The starting design was a nanobody (VHH) seated against a helical face and neighbouring loops of its target, the nucleoid-associated protein FJZ97_02350 from a Chloroflexota bacterium. All complexes were modelled, and all binding outcomes were predicted from them rather than measured.

Target sequence: MLSQVQRMQAELAQAQADLADQTIEASAGGGAVKVVMTGTQECRSITIDPGLLQSGDTGMVQDLVLLAVNQAIRDSQLLAARRLGPLTGGLAP

Starting nanobody: QVQLQESGGGLVQPGGSLRLSCAASGTIESLLVAGWYRQAPGKERELVASIGLRGDTKYAESVEGRFTISRDNVKNTLYLQMNSLKPEDTAMYYCRDYVYDSWGQGTQVTVSS

Folding the sequences together gives this model.
């Protein structure tokens, strides 16, 4: 009983550590905006194609970044659910 | 991938009105950032109107006050209401989805007396 609890806690700790190193990439604008995010929802990079910036439409750039970031958040949550689901019997936080 | 199809073009007299439609298919969230472009014979394609994620709109100076862009998120359709049409508005009109960087095939608008 106690060893099973300790093993579960160790497996959860390892899963969280693994998620911190796993990434997903979301994009918008045909790849003109790319966002890389970890399984623990740390945003590692945002890449914006210089051609998009040269358009001078800051509102459009902002909209595409928002959409890409929100997609990255959803993809990160899915990644975490896939890794943590077997350990918690459901969706991780 | 988003497929865009324009409609509603045609021949109209100066001062008349037309309403262009652009139907999107292929994904459940289309035309979130979108616009209308036009290309007259011998000219480069130019932006006519755009609509952003929160519904904010922008217009070319040549059409401001006469044209209205709008979007129906339920029908996944983008509209361009064109009033007080002038011969200078004669062009092929194209729909663009900025998120997927997709274009429609175009619909012809001809304004002549």
């Amino acid at each position: 009983m106690l060893s099973q609890v300790q093993r579960m806690q160790a497996e959860l700790a390892q899963a969280q550590a693994d998620l911190a190193d796993q990434t997903i990439e979301a994009s918008a604008g045909g790849g003109a905006v790319k966002v890389v995010m970890t399984g623990t929802q740390e945003c590692r990079s945002i890449t914006i194609d210089p051609g998009l910036l040269q358009s001078g439409d800051t509102g459009m750039v902002q909209d595409l970044v928002l959409l890409a970031v929100n997609q990255a958040i959803r993809d990160s949550q899915l990644l975490a659910a896939r890794r943590l689901g077997p350990l918690t019997g459901g969706l991780a936080p | 991938q988003v497929q865009l199809q324009e409609s509603g073009g045609g021949l109209v007299q100066p001062g008349g009105s037309l309403r262009l439609s652009c139907a999107a298919s292929g994904t459940i969230e289309s035309l979130l950032v979108a616009g209308w472009y036009r290309q007259a014979p011998g000219k480069e394609r130019e932006l006519v109107a755009s609509i952003g994620l929160r519904g904010d709109t922008k217009y070319a100076e040549s059409v401001e006050g006469r044209f209205t862009i709008s979007r129906d998120n339920v029908k996944n359709t983008l509209y361009l209401q064109m009033n007080s049409l002038k011969p200078e508005d004669t062009a092929m009109y194209y729909c663009r989805d900025y998120v997927y960087d997709s274009w429609g095939q175009g619909t012809q608008v001809t304004v002549s007396s």

Residues are numbered sequentially along each chain, not by an antibody scheme. In the binder's CDR1, Leu32 lay against target Leu67 and Val33 against target Asp63. In CDR2, Leu53 touched both of those target residues, Asp56 sat near the like charge of target Asp63, and Lys58 formed a salt bridge with target Asp57. In CDR3, Tyr98 met target Met60, while Val99 shared a backbone hydrogen bond with target Gly29. Every swap was made in the best binder so far, called the template.

## Round 1: position 98

The swap p.Tyr98Met replaced the ring resting on target Met60 with a flexible, nonpolar chain. Predicted binding was essentially unchanged, and the template stayed. Met98 still touched target Met60 and added a backbone hydrogen bond with target Gly29, suggesting that this contact did not require a ring.

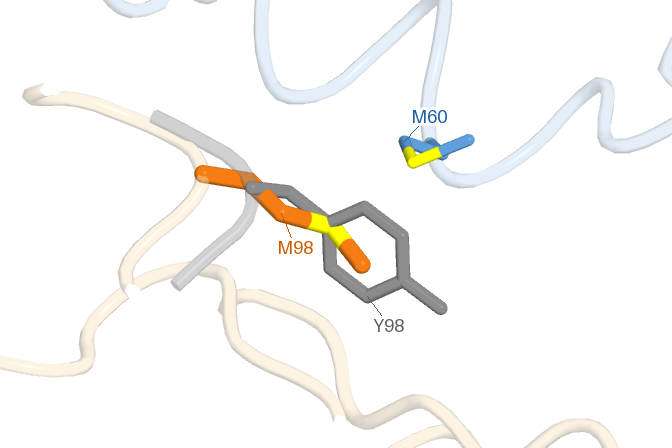
The p.Tyr98Met swap beside target Met60, with the old side chain gray, the new one orange and target residues blue. Only one of the repeated predictions is pictured each time, with dashes for its possible hydrogen bonds; the description keeps to bonds found in a majority of the models.

## Round 2: position 53

Binder Leu53, which lay against target Asp63 and Leu67 and hydrogen-bonded to the former through its backbone, was changed by p.Leu53Ser. The variant ranked lower and was dropped. It could not be placed reliably on the target, perhaps because small, polar serine cannot cover the surface that leucine did.

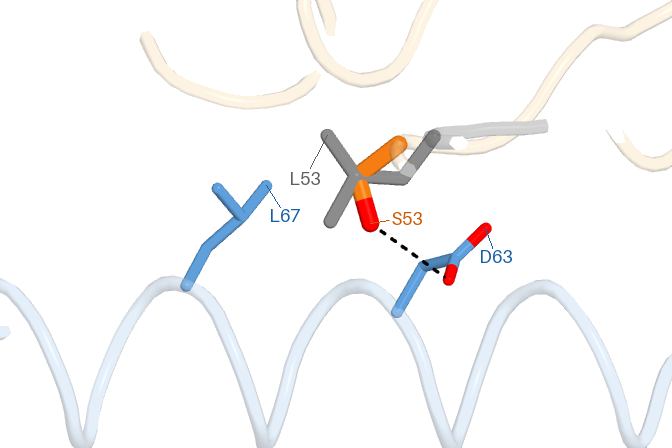
The p.Leu53Ser swap with target Asp63 and Leu67.

## Round 3: position 98

With p.Tyr98His, a smaller ring replaced the tyrosine touching target Met60. This brought a predicted gain, and His98 entered the template. It kept that contact and formed a backbone hydrogen bond with target Gly29. Methionine had made the same contacts without benefit, so these alone do not explain the gain.

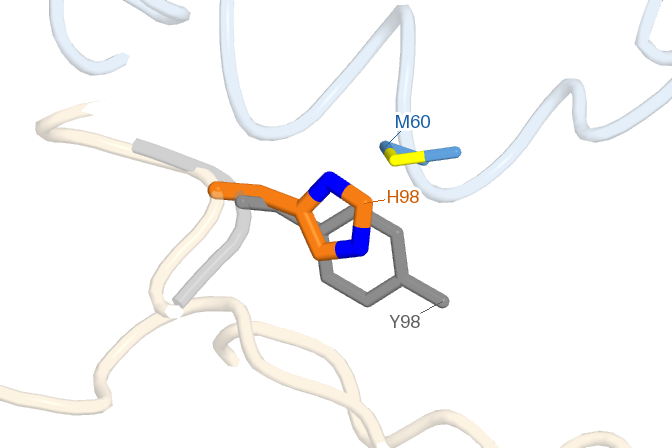
The p.Tyr98His swap beside target Met60.

## Round 4: positions 33 and 50

Here p.Val33Leu lengthened a side chain touching target Asp63, while p.Ser50Thr added a methyl group to one with no lasting target contact. The pair was predicted to diminish binding sharply and was discarded. No dependable binding arrangement emerged. Leucine may have crowded the target helix, although neither swap was tested alone.

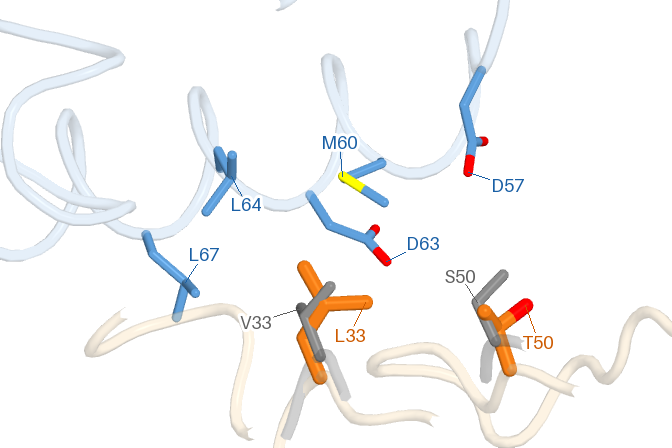
The swaps p.Val33Leu and p.Ser50Thr near target Asp57, Met60 and Asp63.

## Round 5: positions 98 and 101

The reversion p.His98Tyr removed the histidine contacting target Met60 and Gly29, and p.Asp101Asn neutralized an aspartate grazing target Gly29 and Gly30. A large predicted loss followed, leaving the template unchanged. The variant had no convincing placement. Undoing the histidine's gain probably contributed, and losing the charge may have added to the cost.

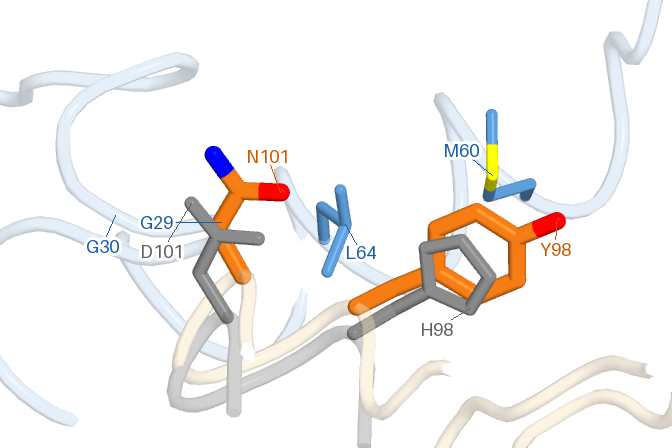
The swaps p.His98Tyr and p.Asp101Asn with target Gly29, Gly30, Met60 and Leu64.

## Round 6: positions 53 and 101

The swap p.Leu53Ala shortened the leucine covering target Asp63 and Leu67, while p.Asp101Phe put a bulky ring where aspartate had brushed target Gly29 and Gly30. This design ranked far lower and was set aside. Its position on the target was uncertain. Lost leucine packing would fit the serine result, but phenylalanine could also have been responsible.

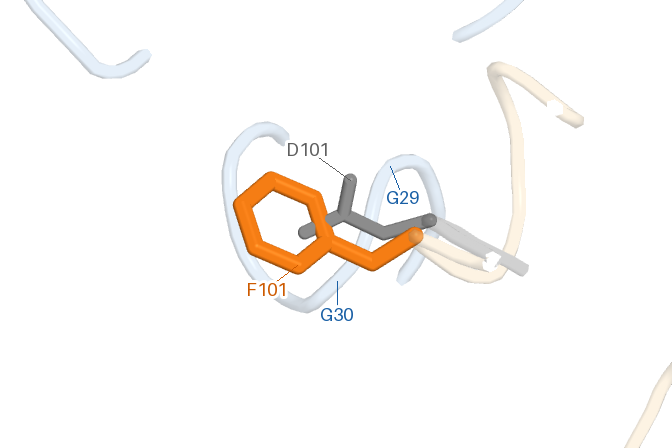
The p.Asp101Phe swap, laid onto the earlier design's pose, near target Gly29 and Gly30.

## Round 7: positions 50 and 99

Binder Ser50 had no stable partner, whereas Val99 touched target Leu67 and bonded to the backbone of target Gly29. Together, p.Ser50Asn and p.Val99Tyr were predicted to boost binding, and both were carried forward. Asn50 hydrogen-bonded to target Asp57. Tyr99 preserved valine's contacts and also reached target Ala28. Longer side chains plausibly bridged gaps at both sites, though their shares of the gain could not be separated.

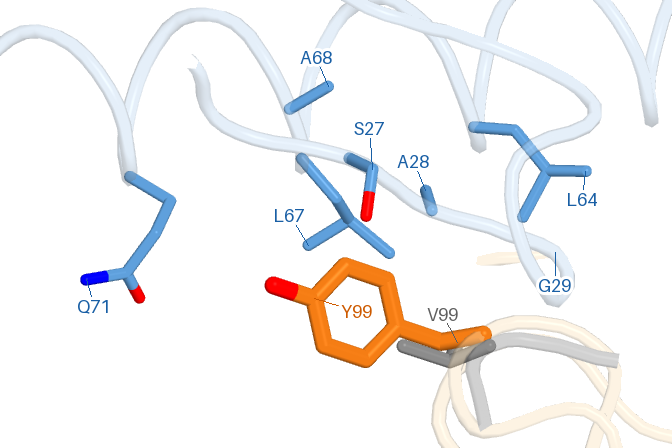
The p.Val99Tyr swap among target Ala28, Gly29, Leu64 and Leu67.

## Round 8: positions 52 and 58

In this template, Gly52 skimmed target Asp63 and Lys58 hydrogen-bonded to the backbone of target Gly56. Introducing p.Gly52Val and p.Lys58Arg caused a large predicted loss, so neither was kept. Val52 met target Met60, Arg58 lay against target Asp57 in a salt bridge, and binder Asp56 was no longer close to target Asp63. These apparently favourable changes do not explain the result; position 52 may need glycine's small size or backbone freedom.

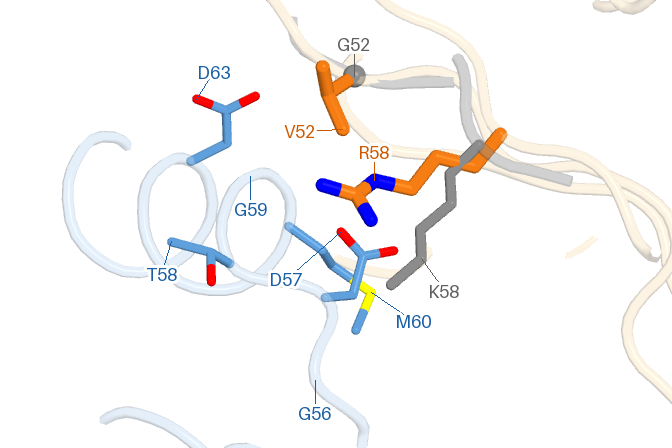
The swaps p.Lys58Arg and p.Gly52Val near target Gly56, Asp57, Met60 and Asp63.

## Round 9: positions 50 and 99

Two beta-branched residues came in together: p.Asn50Thr at the hydrogen bond to target Asp57, and p.Tyr99Ile at the contact with target Ala28, Gly29 and Leu67. The variant ranked far below the template, which was retained. Thr50 touched target Met60 instead of Asp57, and Ile99 held target Gly29 and Leu67 but missed Ala28. Both contacts gained in round 7 had gone, a likely source of the loss.

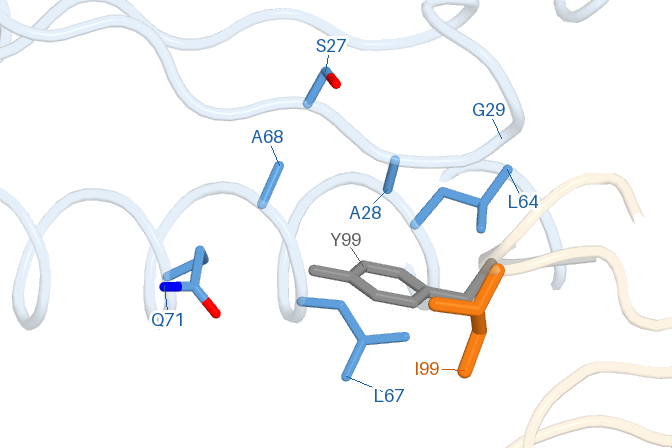
The p.Tyr99Ile swap with target Ala28, Gly29, Leu64 and Leu67.

## Round 10: position 99

On its own, p.Tyr99Asn put a small amide in place of the ring lying on target Ala28 and Leu67. It was predicted to diminish binding and was not adopted. Asn99 kept both contacts and made backbone hydrogen bonds with target Gly30 as well as Gly29. Elsewhere, binder Leu53 reached target Leu66, while binder Asp101 lost its packing against target Gly29. Extra hydrogen bonding apparently could not replace a broad ring on this nonpolar patch.

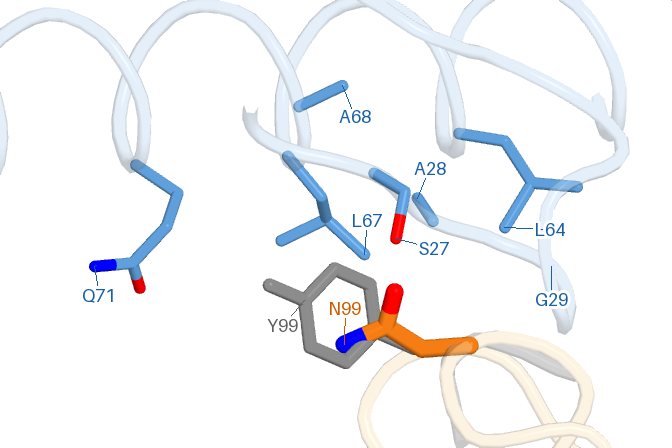
The p.Tyr99Asn swap near target Ala28, Gly29, Leu64 and Leu67.

## Round 11: positions 32 and 58

By now binder Leu32 only grazed target Leu67, and Lys58 still bonded to the backbone of target Gly56. The design combining p.Leu32Arg and p.Lys58Tyr ranked higher and became the template. Arg32 rested against target Leu67, presumably using its long aliphatic stem, and Tyr58 covered target Gly56 and Asp57. Binder Val33 also gained contact with target Met60, and His98 with target Leu64, suggesting that the pair seated the whole interface more closely.

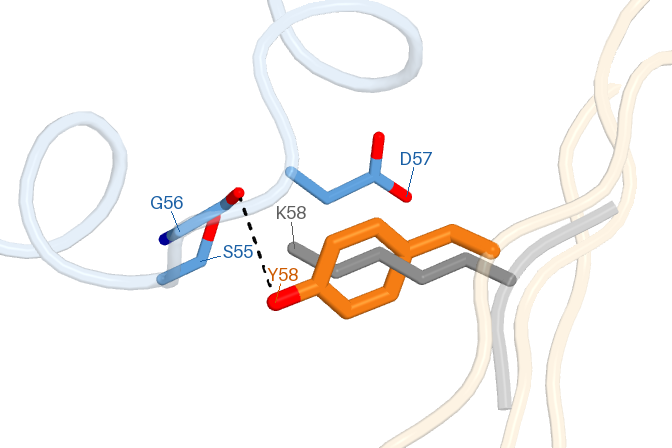
The p.Lys58Tyr swap beside target Ser55, Gly56 and Asp57.

## Round 12: positions 50 and 99

The reversions p.Asn50Ser and p.Tyr99Val removed the amide bonded to target Asp57 and the ring now spanning target Ala28, Leu64 and Leu67. The result was a predicted loss, and the template stood. Ser50 still bonded to target Asp57, but Val99 retained only target Gly29 and Leu67. Binder Arg32 lost target Leu67, and binder Val33 and His98 lost target Leu64. Reduced packing therefore seemed the likelier cause.

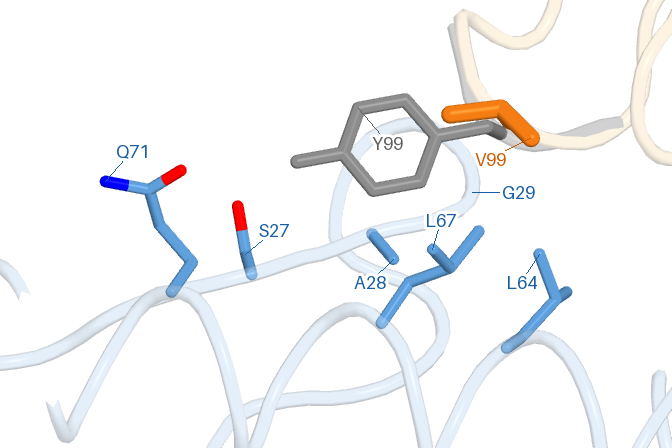
The p.Tyr99Val swap among target Ala28, Gly29, Leu64 and Leu67.

## Round 13: positions 32 and 52

The swap p.Arg32Met removed the charge from the residue on target Leu67, and p.Gly52Asp added one where glycine lightly touched target Asp63. Predicted binding diminished greatly, and both were rejected. Met32 maintained the leucine contact, and binder His98 regained a backbone bond with target Gly29 that the template lacked. Asp52, however, pressed against target Asp63, making repulsion between carboxylates, possibly with crowding, a reasonable explanation.

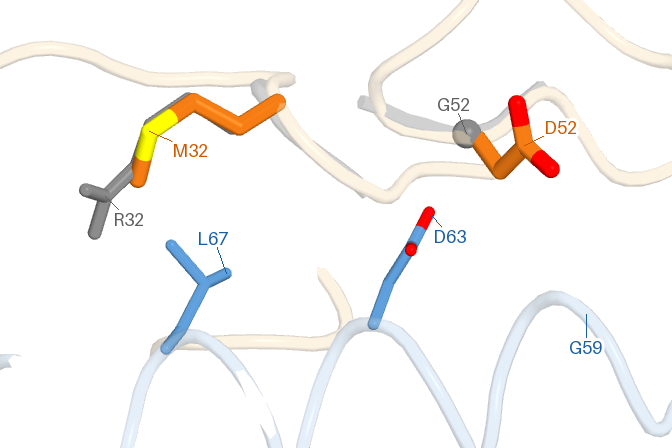
The swaps p.Gly52Asp and p.Arg32Met with target Gly59, Asp63 and Leu67.

## Round 14: positions 53 and 101

Next, p.Leu53Lys placed a positive charge at the contact with target Asp63 and Leu67, while p.Asp101Gln replaced the aspartate resting on target Gly29. The pair ranked far lower and went no further. No trustworthy complex was obtained. Any attraction between lysine and target Asp63 seemingly failed to offset removing the binder's leucine, its aspartate or both.

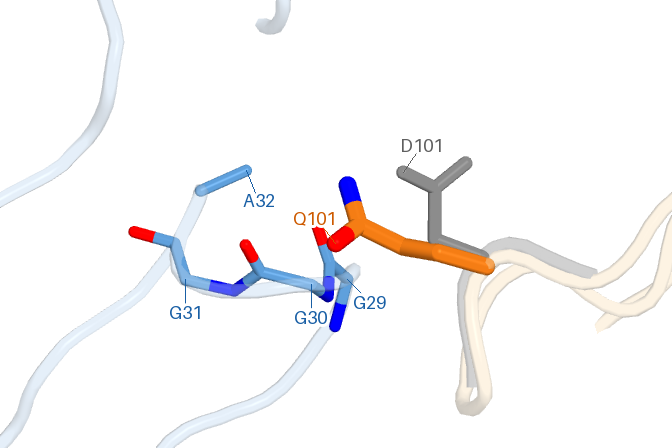
The p.Asp101Gln swap, laid onto the earlier design's pose, beside target Gly29, Gly30, Gly31 and Ala32.

## Round 15: positions 53 and 101

With p.Leu53Ile, the side chain on target Asp63 and Leu67 changed only its branching, whereas p.Asp101Lys reversed the charge beside target Gly29. The predicted loss was large, and the template remained. The binder again lacked a reliable placement. Isoleucine may have fitted poorly, but charge reversal could equally have disturbed CDR3.

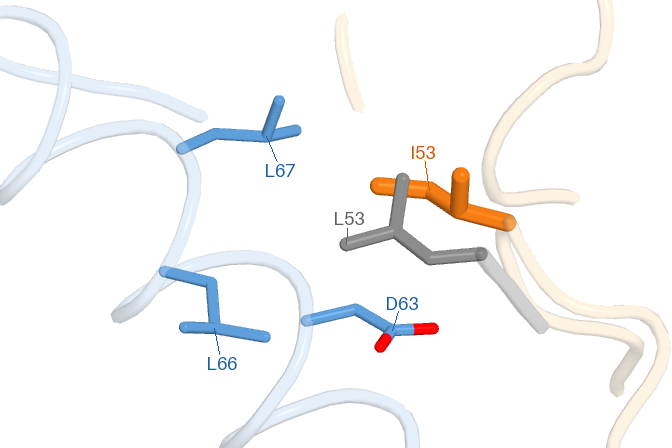
The p.Leu53Ile swap with target Asp63, Leu66 and Leu67.

## Round 16: positions 58 and 99

The swap p.Tyr58Phe removed the hydroxyl from the ring on target Gly56 and Asp57, and p.Tyr99Trp enlarged the ring on target Ala28, Leu64 and Leu67. The variant ranked lower, so both tyrosines stayed. Phe58 made the same contacts, while Trp99 kept the backbone bond with target Gly29 and the packing on Ala28 and Leu67, but missed Leu64. Either ring shape or the missing hydroxyls could have mattered.

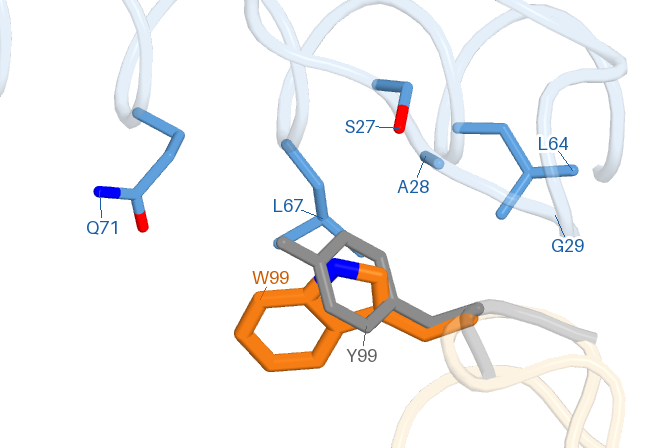
The p.Tyr99Trp swap near target Ala28, Gly29, Leu64 and Leu67.

## Round 17: position 53

The single swap p.Leu53Phe put an aromatic ring where leucine met target Asp63 and Leu67. It was predicted to diminish binding substantially and was not retained. Phe53 preserved those contacts, including the backbone hydrogen bond, and added target Leu66, while binder His98 bonded to the backbone of target Gly29. The contacts do not account for the loss, although a rigid ring may have fitted the helix less comfortably.

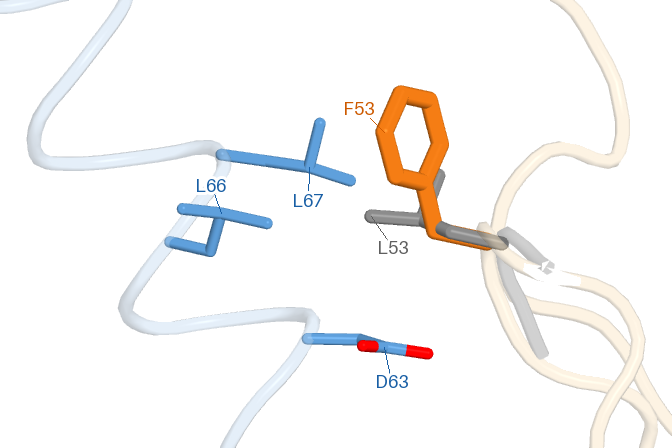
The p.Leu53Phe swap beside target Asp63, Leu66 and Leu67.

## The resulting design

The best design was the template from round 11, carrying p.Leu32Arg, p.Ser50Asn, p.Lys58Tyr, p.Tyr98His and p.Val99Tyr. It ranked far higher than the start, and its interface was predicted with moderate confidence.

Its sequence: QVQLQESGGGLVQPGGSLRLSCAASGTIESLRVAGWYRQAPGKERELVANIGLRGDTYYAESVEGRFTISRDNVKNTLYLQMNSLKPEDTAMYYCRDHYYDSWGQGTQVTVSS

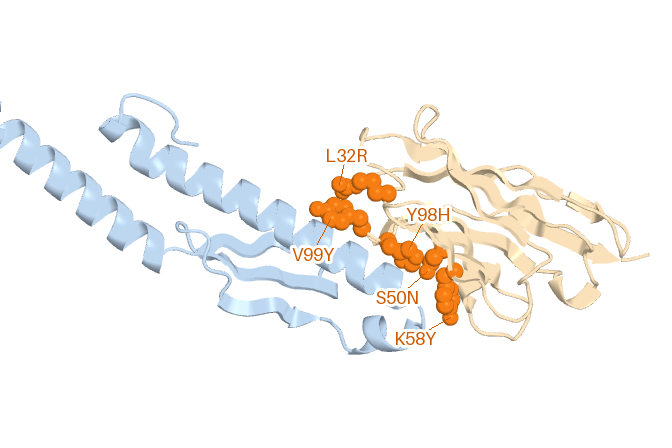
The whole final complex, with the target pale blue, the binder pale orange and side chains differing from the start as orange spheres.

The predictions favoured a binder that covered the target's nonpolar Met60, Leu64 and Leu67 while engaging the loops on either side. In CDR3, this meant histidine at 98 against target Met60 and Leu64, and tyrosine at 99 spanning target Ala28, Leu64 and Leu67 with its backbone bonded to Gly29. In CDR2, position 53 preferred leucine's intermediate, nonpolar shape to either serine or phenylalanine. Paired swaps gave less direct support for arginine at binder position 32 over target Leu67, an amide at 50 bonding to target Asp57, and tyrosine at 58 over target Gly56 and Asp57.

The predictions argued against replacing binder Leu53 or Tyr99 and, again only through paired swaps, against enlarging Val33, removing the carboxylate of Asp101, or giving Gly52 a branched or acidic side chain next to target Asp63. They appeared to favour side chains that fitted this surface over those that merely added contacts.